Reading a protein interface edit by edit: an 86-residue minibinder against a dienelactone hydrolase domain protein

The target is the dienelactone hydrolase domain-containing protein from Agaricales; the chain used here may be one domain of it. The binder is a small designed protein. All the structures and binding outcomes below are computed, not measured, so whether any of these designs really binds is unknown.

Target sequence: MSCPSCIEGEILPGEPVGSIQADFNGAYLSPGPPSKTGRGRAVIVCTDVFGLAIPNPKLVADRLASRLECDVWIPDYFAGLIRNRPAVVDGRLASFFSLLKEKKNYDKLGAVGYCFGGSACIRLGATDFVQSIIVCHPGPYTFAEVRKVKVPSAWVCAEIDYTVPDHKRIATEAEYAKRKGTEQFVDYEFKVYKGTSHGFACRPDTKYPEIAEAFEQAIDQKVAWFEKTLPVS
Starting design: MSEETAEKVLEAIEENLAEHDPNVPEIESFSPSESGIGELVARGSDGIIYMYDFLADEEKATVFFTFFRVDDDIPYDFESFEADLN

Folding the sequences together gives this model.
Amino acid sequence: MSCPSCIEGEILPGEPVGSIQADFNGAYLSPGPPSKTGRGRAVIVCTDVFGLAIPNPKLVADRLASRLECDVWIPDYFAGLIRNRPAVVDGRLASFFSLLKEKKNYDKLGAVGYCFGGSACIRLGATDFVQSIIVCHPGPYTFAEVRKVKVPSAWVCAEIDYTVPDHKRIATEAEYAKRKGTEQFVDYEFKVYKGTSHGFACRPDTKYPEIAEAFEQAIDQKVAWFEKTLPVS
Amino acid sequence: MSEETAEKVLEAIEENLAEHDPNVPEIESFSPSESGIGELVARGSDGIIYMYDFLADEEKATVFFTFFRVDDDIPYDFESFEADLN
């Protein structure tokens, strides 16, 4: 193995500062500052296939909670090593949103997802559960799913990505652009991060300075997007 | 992971891939890491891209992996399973 891109998927250093919430089906919570938790927004992180087994999504959630000054949740939508069909995951997500509605008083929810979770965010964008999504180098999705998205959407795109090659990315953006001038139009943005591969926005190989920089820039994009689309009152 | 473990992970994934494309699939990339996390991308003889995400546990000699097919408009499903590396 002598390919530079073959050293992707690094485990981020550091210790998560949040905690697992048993009464939310084992979801991880990175809380916002106490003085800000009544501001009415929260963000949901949809993980890649590794779920909560690696610290990366928790560390990213901690960064977002700090930067956005709000609660950031990671639902545990896998149940160990069982089969993880999108419909099963979507059912677990719906249950999680029901618990949030029952036990919290958020009035605006955003979702951000990586790989598998990026695909889940596209599907969430067609629901009433969330008001804004961020899709990071998603796994498989269909244009029919994209056409159903009804909320503002930011896309964090890897330059080298077999799941979302250039032609699919361009066609996907065109689906959003076609709505301009109609009642179905939503704000959107696509940003392609030069030199990056699938997974960089959650599992960057920080040995490469350009990848580490892209990871940080992608965090900045996520923060700016949710500040714009999930304004606090 | 060690080179020996990475070779066994590759063999397990190639066996699974052969169930989907019995002809001669081409590995486009194989990216194991020291943490045991990795990714494999293969191109099947039908032109479909198969993506595998995996996590190896050297102490247990097991690998957990998921895969999915990449296509523009065909519905997809994710499958996951665990394989013994011994």
């Amino acid at each position: 193995m002598s390919c530079p891109s073959c050293i992707e998927g690094e485990i981020l250093p550091g210790e998560p500062v949040g905690s697992i919430q048993a009464d939310f089906n084992g979801a991880y919570l990175s809380p916002g500052p106490p003085s800000k938790t009544g501001r009415g927004r929260a963000v949901i992180v949809c993980t890649d296939v590794f779920g909560l087994a690696i610290p990366n999504p928790k560390l990213v959630a901690d960064r977002l909670a700090s930067r956005l000054e709000c609660d950031v949740w990671i639902p545990d939508y896998f149940a160990g090593l069982i089969r993880n069909r999108p419909a099963v995951v979507d059912g677990r997500l719906a249950s999680f949103f029901s618990l949030l509605k029952e036990k919290k008083n958020y009035d605006k929810l955003g979702a951000v997802g990586y790989c598998f979770g990026g695909s889940a965010c596209i599907r969430l964008g067609a629901t009433d559960f969330v008001q804004s999504i961020i899709v990071c180098h998603p796994g498989p999705y269909t244009f029919a799913e994209v056409r159903k998205v009804k909320v503002p959407s930011a896309w964090v795109c890897a330059e080298i990505d077999y799941t979302v090659p250039d032609h699919k990315r361009i066609a996907t953006e065109a689906e959003y652009a076609k709505r301009k001038g109609t009642e179905q139009f939503v704000d959107y943005e696509f940003k392609v991060y030069k030199g990056t591969s699938h997974g960089f926005a959650c599992r960057p190989d920080t040995k490469y300075p350009e990848i580490a920089e892209a990871f940080e820039q992608a965090i900045d994009q996520k923060v700016a997007w949710f500040e714009k689309t999930l304004p606090v009152s | 992971m060690s080179e020996e473990t990475a070779e066994k992970v590759l063999e397990a994934i190639e066996e699974n891939l052969a169930e989907h494309d019995p002809n001669v699939p081409e590995i486009e990339s194989f990216s194991p890491s020291e943490s045991g996390i990795g990714e494999l991308v293969a191109r099947g003889s039908d032109g479909i891209i198969y993506m595998y995400d995996f996590l190896a546990d050297e102490e247990k000699a097991t690998v957990f992996f998921t895969f999915f097919r990449v296509d523009d408009d065909i519905p997809y499903d994710f499958e996951s399973f665990e394989a013994d590396l011994n």

In the modelled complex, the starting design lays its strands and a long loop near its end across the target. Strands 1 to 3 face target loops: binder I37 sits against target I11, F50 and I54, E28 hydrogen-bonds to target Y162, and V41 and I49 rest on that same tyrosine. On strand 4, F64 covers target L81 and F68 meets target P140. The loop from V70 to F78 mixes two kinds of contact. Its acids reach basic target residues, D72 to H167 and D77 to R85, while its aromatic residues, Y76 and F78, lie on target P140, with F78 also touching target F116.

Each candidate below changes the working design, which is replaced only when a candidate is predicted to bind better.

1. What happens to predicted affinity with the edit F54->E, on strand 3 of the binder?
Result: Predicted affinity falls, and the starting design remains the working design. F54 makes only light contact with target F50, and the model gives no reliable placement for E54. A likely reason is that a charged side chain is a poor neighbor for the aromatic F50.

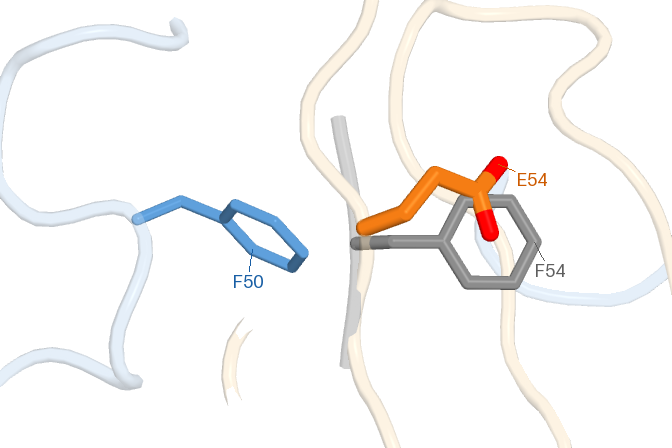
Close-up of F54->E laid onto the earlier design's pose, with the old side chain in gray, the new one in orange and target residue F50 in blue. These views use one predicted model apiece and draw its polar contacts as dashes; the text counts only contacts that most of the models share.

2. What happens when V41->A, on strand 2, is combined with D71->Y, in the loop after strand 4?
Result: The candidate loses predicted affinity and is set aside. V41 packs against target Y162, and D71 lies lightly against target K168. The new contacts are not modelled dependably. Alanine offers less surface to Y162, and tyrosine gives up a negative charge near a lysine; either could contribute, and the pair cannot be separated.

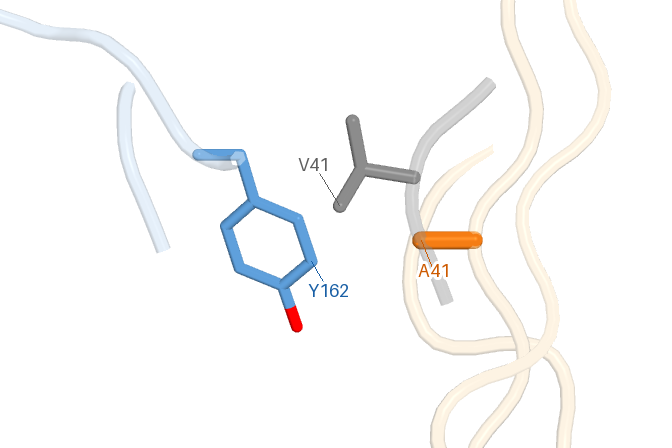
Close-up of V41->A beside target residue Y162.

3. What do D71->H and D72->L, neighbors in that same loop, do together?
Result: Predicted affinity falls again, so the working design stays as it is. D72 hydrogen-bonds to target H167 and packs on it, while D71 brushes target K168. No trustworthy contacts can be read for H71 or L72. The pair removes two acids facing a basic patch of the target, which may be the cost, though the share of each edit is unknown.

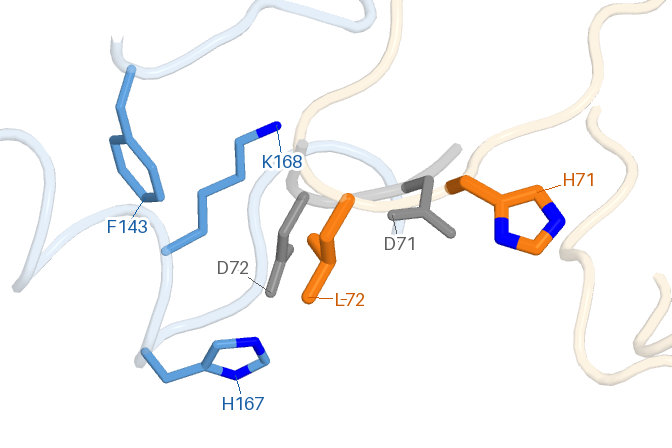
Close-up of D71->H and D72->L near target residues F143, H167 and K168.

4. Does V70->L, at the start of the loop, change the prediction?
Result: Predicted affinity is about level, and the edit is not carried forward. V70 packs on target T163; L70 reaches target P140 and Y162 as well. Elsewhere, binder F78 gains contacts with target V49 and F78, but D72 loses its hydrogen bond to H167 and D73 its contact with F143. The larger greasy side chain gains local contact, perhaps offset by those losses.

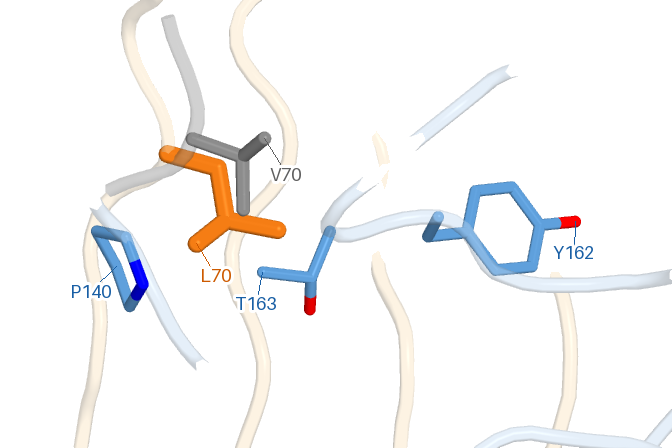
Close-up of V70->L with target residues P140, Y162 and T163.

5. How does F64->H, on strand 4, fare?
Result: Predicted affinity drops, and F64 stays in the working design. This phenylalanine packs on target L81, whereas the model cannot place H64 with confidence. Histidine is more polar, so it is probably a weaker partner for a leucine.

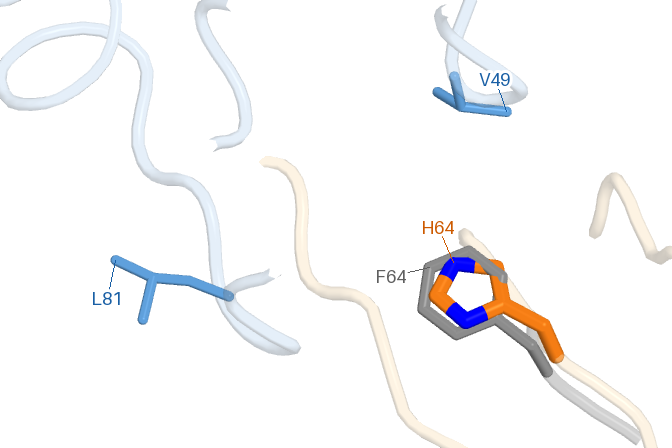
Close-up of F64->H with target residues V49 and L81.

6. What is the effect of I74->F with Y76->V, both in the loop near the binder's end?
Result: This candidate also falls in predicted affinity and is dropped. I74 touches target T142 only lightly, while Y76 packs on target P140. Neither replacement has a dependable modelled position. Valine is smaller than tyrosine and lacks its ring, which may weaken the cover over P140, but the phenylalanine at 74 could matter as much.

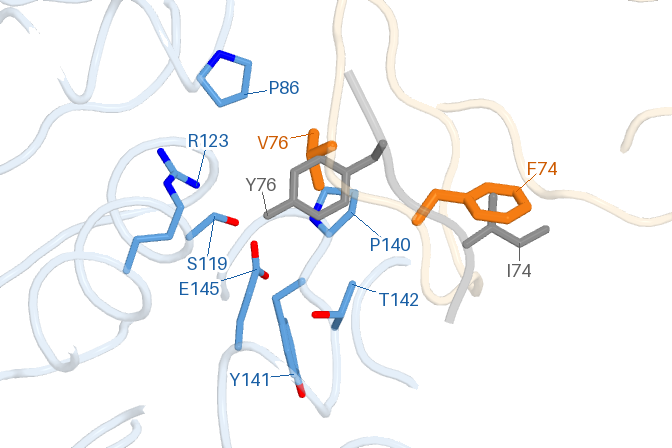
Close-up of I74->F and Y76->V with target residues P86, S119, R123, P140, Y141, T142 and E145.

7. What does S29->R, on strand 1, do?
Result: Predicted affinity rises by a large margin, and R29 enters the working design. S29 has no lasting contact with the target; R29 makes light ones with target S5, C6, I160, Y162 and S197. Nearby, S31 now packs on target E8, and the backbones of E34 and S35 hydrogen-bond to target E10. Against that, I37 loses F50 and I54, and D73 loses F143. The arginine's greater reach may help, but these contacts do not fully explain so large a gain.

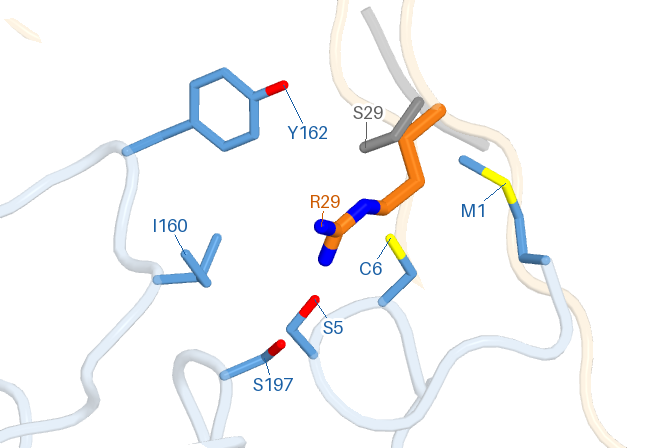
Close-up of S29->R with target residues M1, S5, C6, I160, Y162 and S197.

8. With R29 in place, what happens when V70->I is joined by I74->G?
Result: Predicted affinity falls far, and both edits are left out. V70 packs on target T163, and I74 lies lightly along target P140, Y141 and T142. The candidate's own contacts are too uncertain to read. Glycine removes the whole side chain at 74, a bigger change than valine to isoleucine, so it is the likelier cause, but this candidate does not prove it.

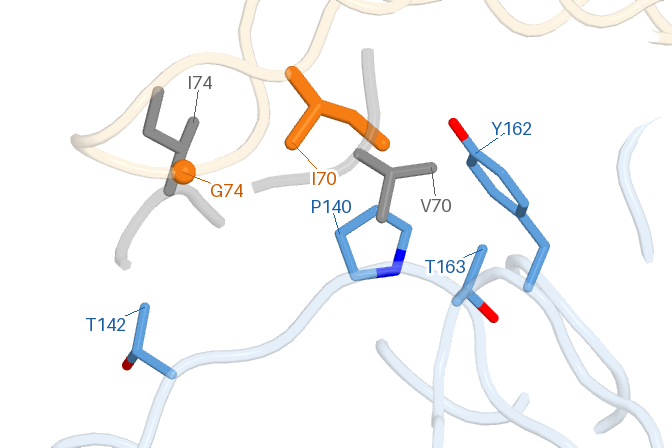
Close-up of V70->I and I74->G with target residues P140, T142, Y162 and T163.

9. What if I74->G is paired instead with D72->E, in the same loop?
Result: Again there is a large fall in predicted affinity, and the working design is kept. D72 hydrogen-bonds to target H167 and, through its backbone, to target K168; the contacts of E72 and G74 are unresolved. Glutamate keeps the negative charge, so lost charge cannot be the explanation. Its extra length or the missing side chain at 74 may be.

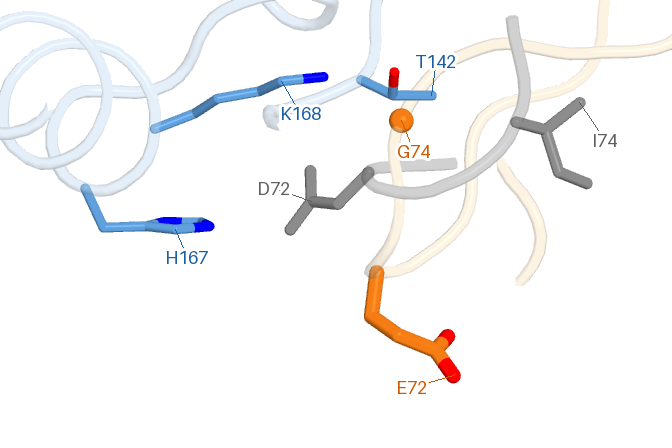
Close-up of D72->E and I74->G laid onto the earlier design's pose, with target residues T142, H167 and K168.

10. How does F78->W, at the end of the loop, compare?
Result: Predicted affinity is far lower, and F78 is retained. Binder F78 packs on target V49, F78 and F116. W78 keeps V49 and F116, gives up target F78, and adds P86 and P140. Y76 even gains a hydrogen bond to the backbone of P140. Meanwhile E34 and S35 lose their hydrogen bonds to target E10. The larger ring seems well packed locally, so the cost may lie in those distant losses.

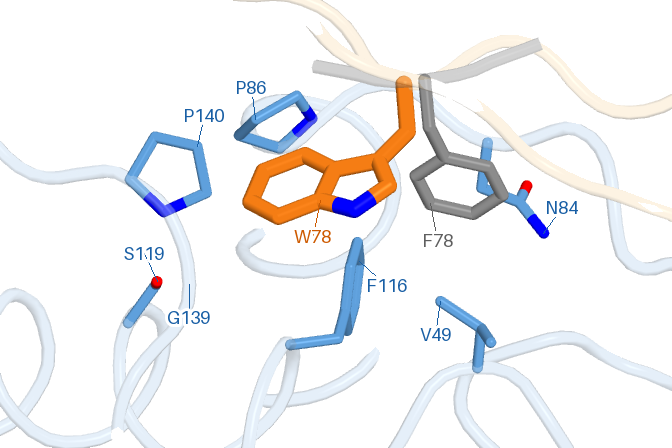
Close-up of F78->W with target residues V49, N84, P86, F116, S119, G139 and P140.

11. What do S31->R, on strand 1, and I74->L, in the loop, do as a pair?
Result: Predicted affinity falls, and neither edit is adopted. S31 packs on target E8, but R31 finds no lasting contact, despite a charge that could suit an acid. L74 keeps only a light touch on target T142. I37 regains F50, and D73 gains a hydrogen bond to the backbone of F143, while S35 loses its backbone bond to E10 and F68 its contact with T163. Which edit costs more is unclear.

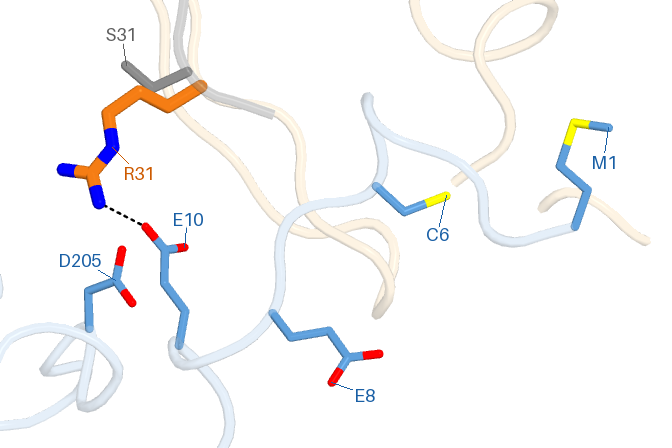
Close-up of S31->R with target residues M1, C6, E8, E10 and D205.

12. What happens with S35->T, in the loop between strands 1 and 2, together with Y76->H?
Result: The prediction drops sharply, and the working design is unchanged. T35 still packs on target I11 but loses both hydrogen bonds that S35 makes to E10. H76 gives up target F116 and S119, keeping P140 and adding Y141, to whose backbone it hydrogen-bonds. Histidine's smaller, more polar ring may cover this greasy surface less well, though the loss at 35 could weigh equally.

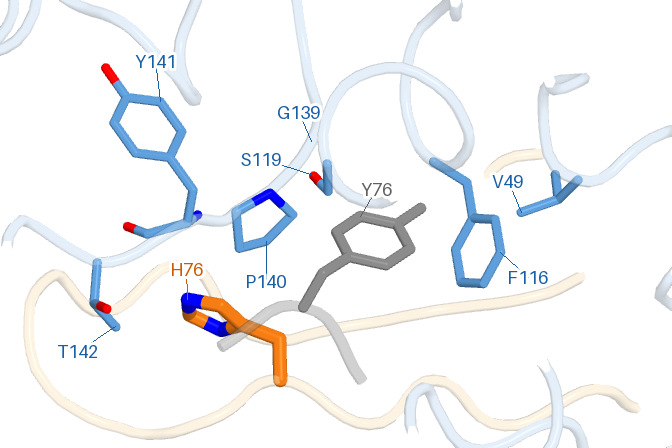
Close-up of Y76->H with target residues V49, F116, S119, G139, P140, Y141 and T142.

13. What is the outcome of H20->L, on helix 1, with E39->S, on strand 2?
Result: Predicted affinity rises, and both edits join the working design. Position 20 has no lasting target contact before or after. E39 merely grazes target H198, whereas S39 hydrogen-bonds to target E8. R29 also gains a hydrogen bond to the backbone of S5, and D72 packs on H167. Removing a negative charge near acidic E8 is a plausible benefit, but the part played by L20 is not known.

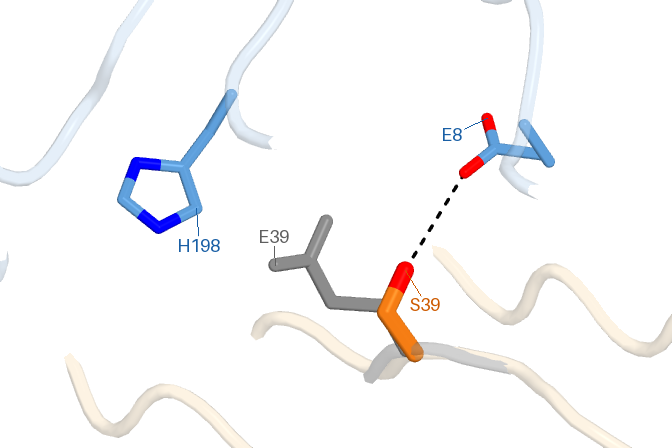
Close-up of E39->S with target residues E8 and H198.

14. What does D71->E, a slightly longer acid in the loop, do?
Result: Predicted affinity falls far, and D71 stays. Its light contact with target K168 disappears, and the whole modelled pose shifts. New salt bridges form from E34 to K207 and from D73 to K168, yet S33 loses its hydrogen bond to E10, M51 leaves Y162 and F68 leaves T163. The charge is the same, so the added length is the likely problem.

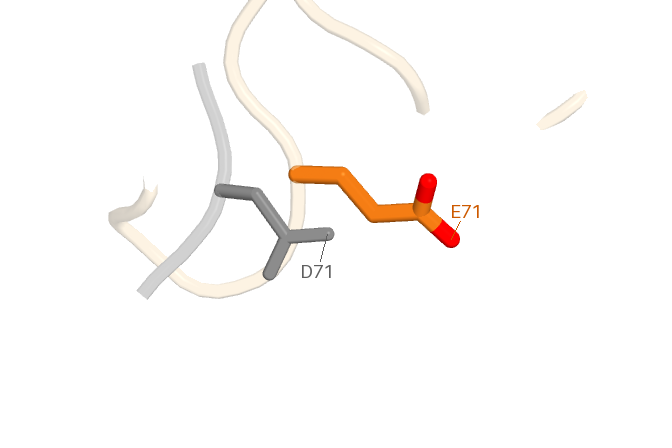
Close-up of D71->E with the old binder laid onto the new pose; no target residue is close enough to be drawn.

15. Does L55->I, on strand 3, make a difference?
Result: There is next to no change in predicted affinity, and the edit is not carried forward. Both side chains pack on target F50, as expected of two greasy residues of equal size. D72 trades its contacts with H167 for a salt bridge to K168, with no clear net effect.

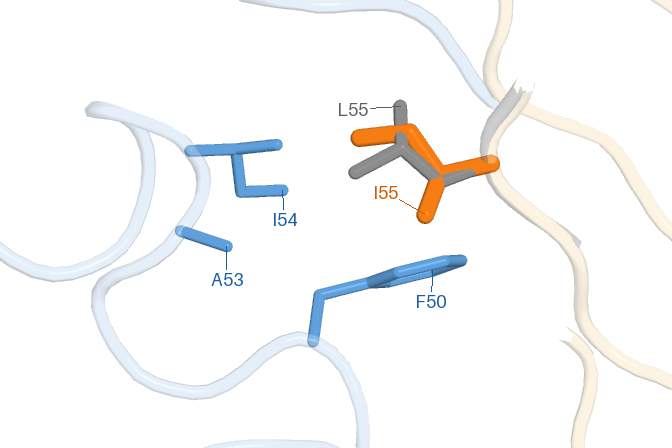
Close-up of L55->I with target residues F50, A53 and I54.

16. How do F68->M, on strand 4, and S80->E, on strand 5, perform together?
Result: Predicted affinity stays roughly where it was, and the working design is kept. M68 holds target P140 but loses T163. S80 hydrogen-bonds to target I82 and packs on it; E80 only skims L81, I82, R83 and N84. Since V70 regains T163 and M51 swaps Y162 for H198, gains and losses may balance, but the contacts do not settle it.

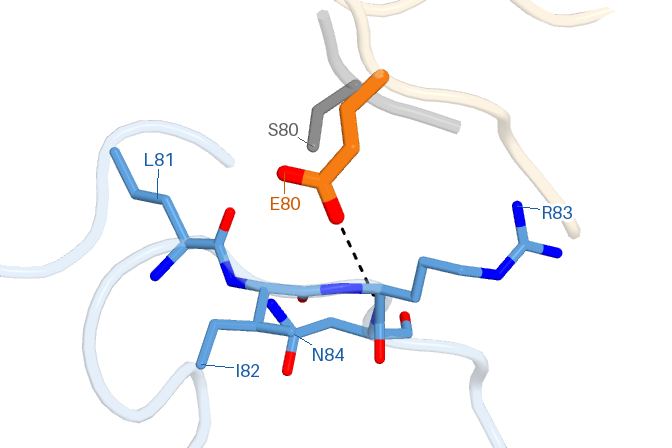
Close-up of S80->E with target residues L81, I82, R83 and N84.

17. What happens when A6->K, on helix 1, is combined with R29->S, which restores the original residue on strand 1?
Result: Predicted affinity rises, and both edits enter the working design. K6, like A6, has no lasting target contact. S29 keeps the hydrogen bond to the backbone of S5 and also packs on S5 and C6. S31 now hydrogen-bonds to the backbone of target I7, and S39 and V41 pack on I7, while S39 loses its bond to E8. The small serine may allow a closer fit here, but K6 arrives with it, so the gain belongs to the pair.

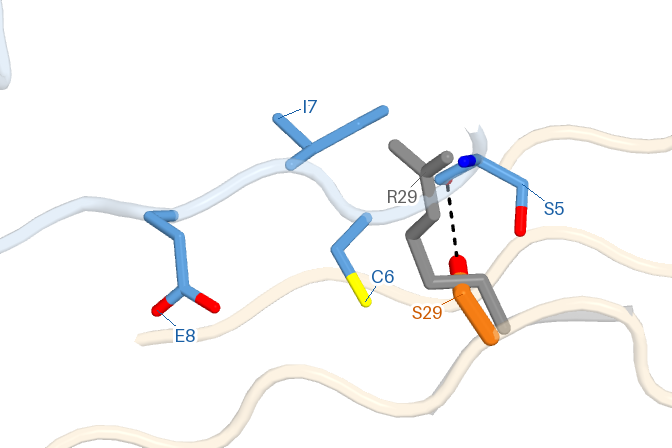
Close-up of R29->S with target residues S5, C6, I7 and E8.

18. What does I74->G do as a single edit?
Result: Predicted affinity falls far, and I74 is kept. Its backbone pairs by hydrogen bonding with that of target Y141; G74 has no lasting contact, and the pose shifts. S31 and V41 lose I7, and S35 loses its hydrogen bond to E10. Glycine is both smaller and more flexible, so the loop may no longer hold its shape. This also makes G74 a likely contributor to the two earlier falls that included it.

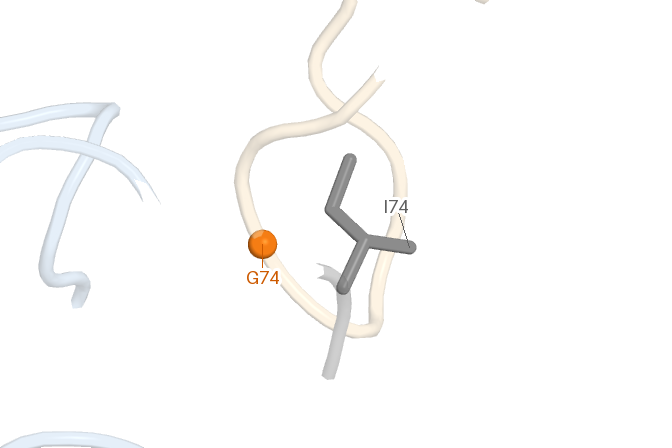
Close-up of I74->G with the old binder laid onto the new pose; no target residue is close enough to be drawn.

The best design overall is the one that emerges from candidate 17. It differs from the start by A6->K, H20->L and E39->S, and its predicted affinity is far higher.

Final design: MSEETKEKVLEAIEENLAELDPNVPEIESFSPSESGIGSLVARGSDGIIYMYDFLADEEKATVFFTFFRVDDDIPYDFESFEADLN

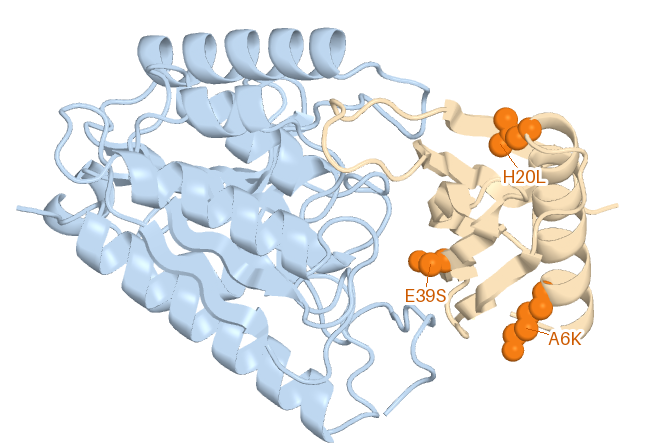
The whole final complex, with the target in pale blue, the binder in pale orange and the side chains that differ from the start as orange spheres.

What does this target want from a binder? The predictions favor three kinds of surface. Along target residues S5 to I11, they favor small polar side chains: S29, S31, S33, S35 and S39 all make contacts there in the final model. Position 29 carries a caution, since arginine helps greatly in one setting and its removal, alongside A6->K, accompanies a gain in another.

Over the greasy parts of the target, the predictions favor greasy or aromatic side chains. F64 should stay aromatic rather than become histidine, and F78 should not grow to tryptophan. Y76 looks best left alone, though both of its replacements were tried with other edits. Positions 55 and 70 tolerate a similar greasy residue, at least for L55->I and V70->L.

Near target H167 and K168, the predictions favor aspartate at 71; even glutamate is costly there. Aspartate at 72 is the safer choice, though its edits never stood alone. I74 needs its side chain, and glycine is the clearest thing to avoid. Finally, K6 and L20 touch nothing on the target, so their share in the predicted gains remains open.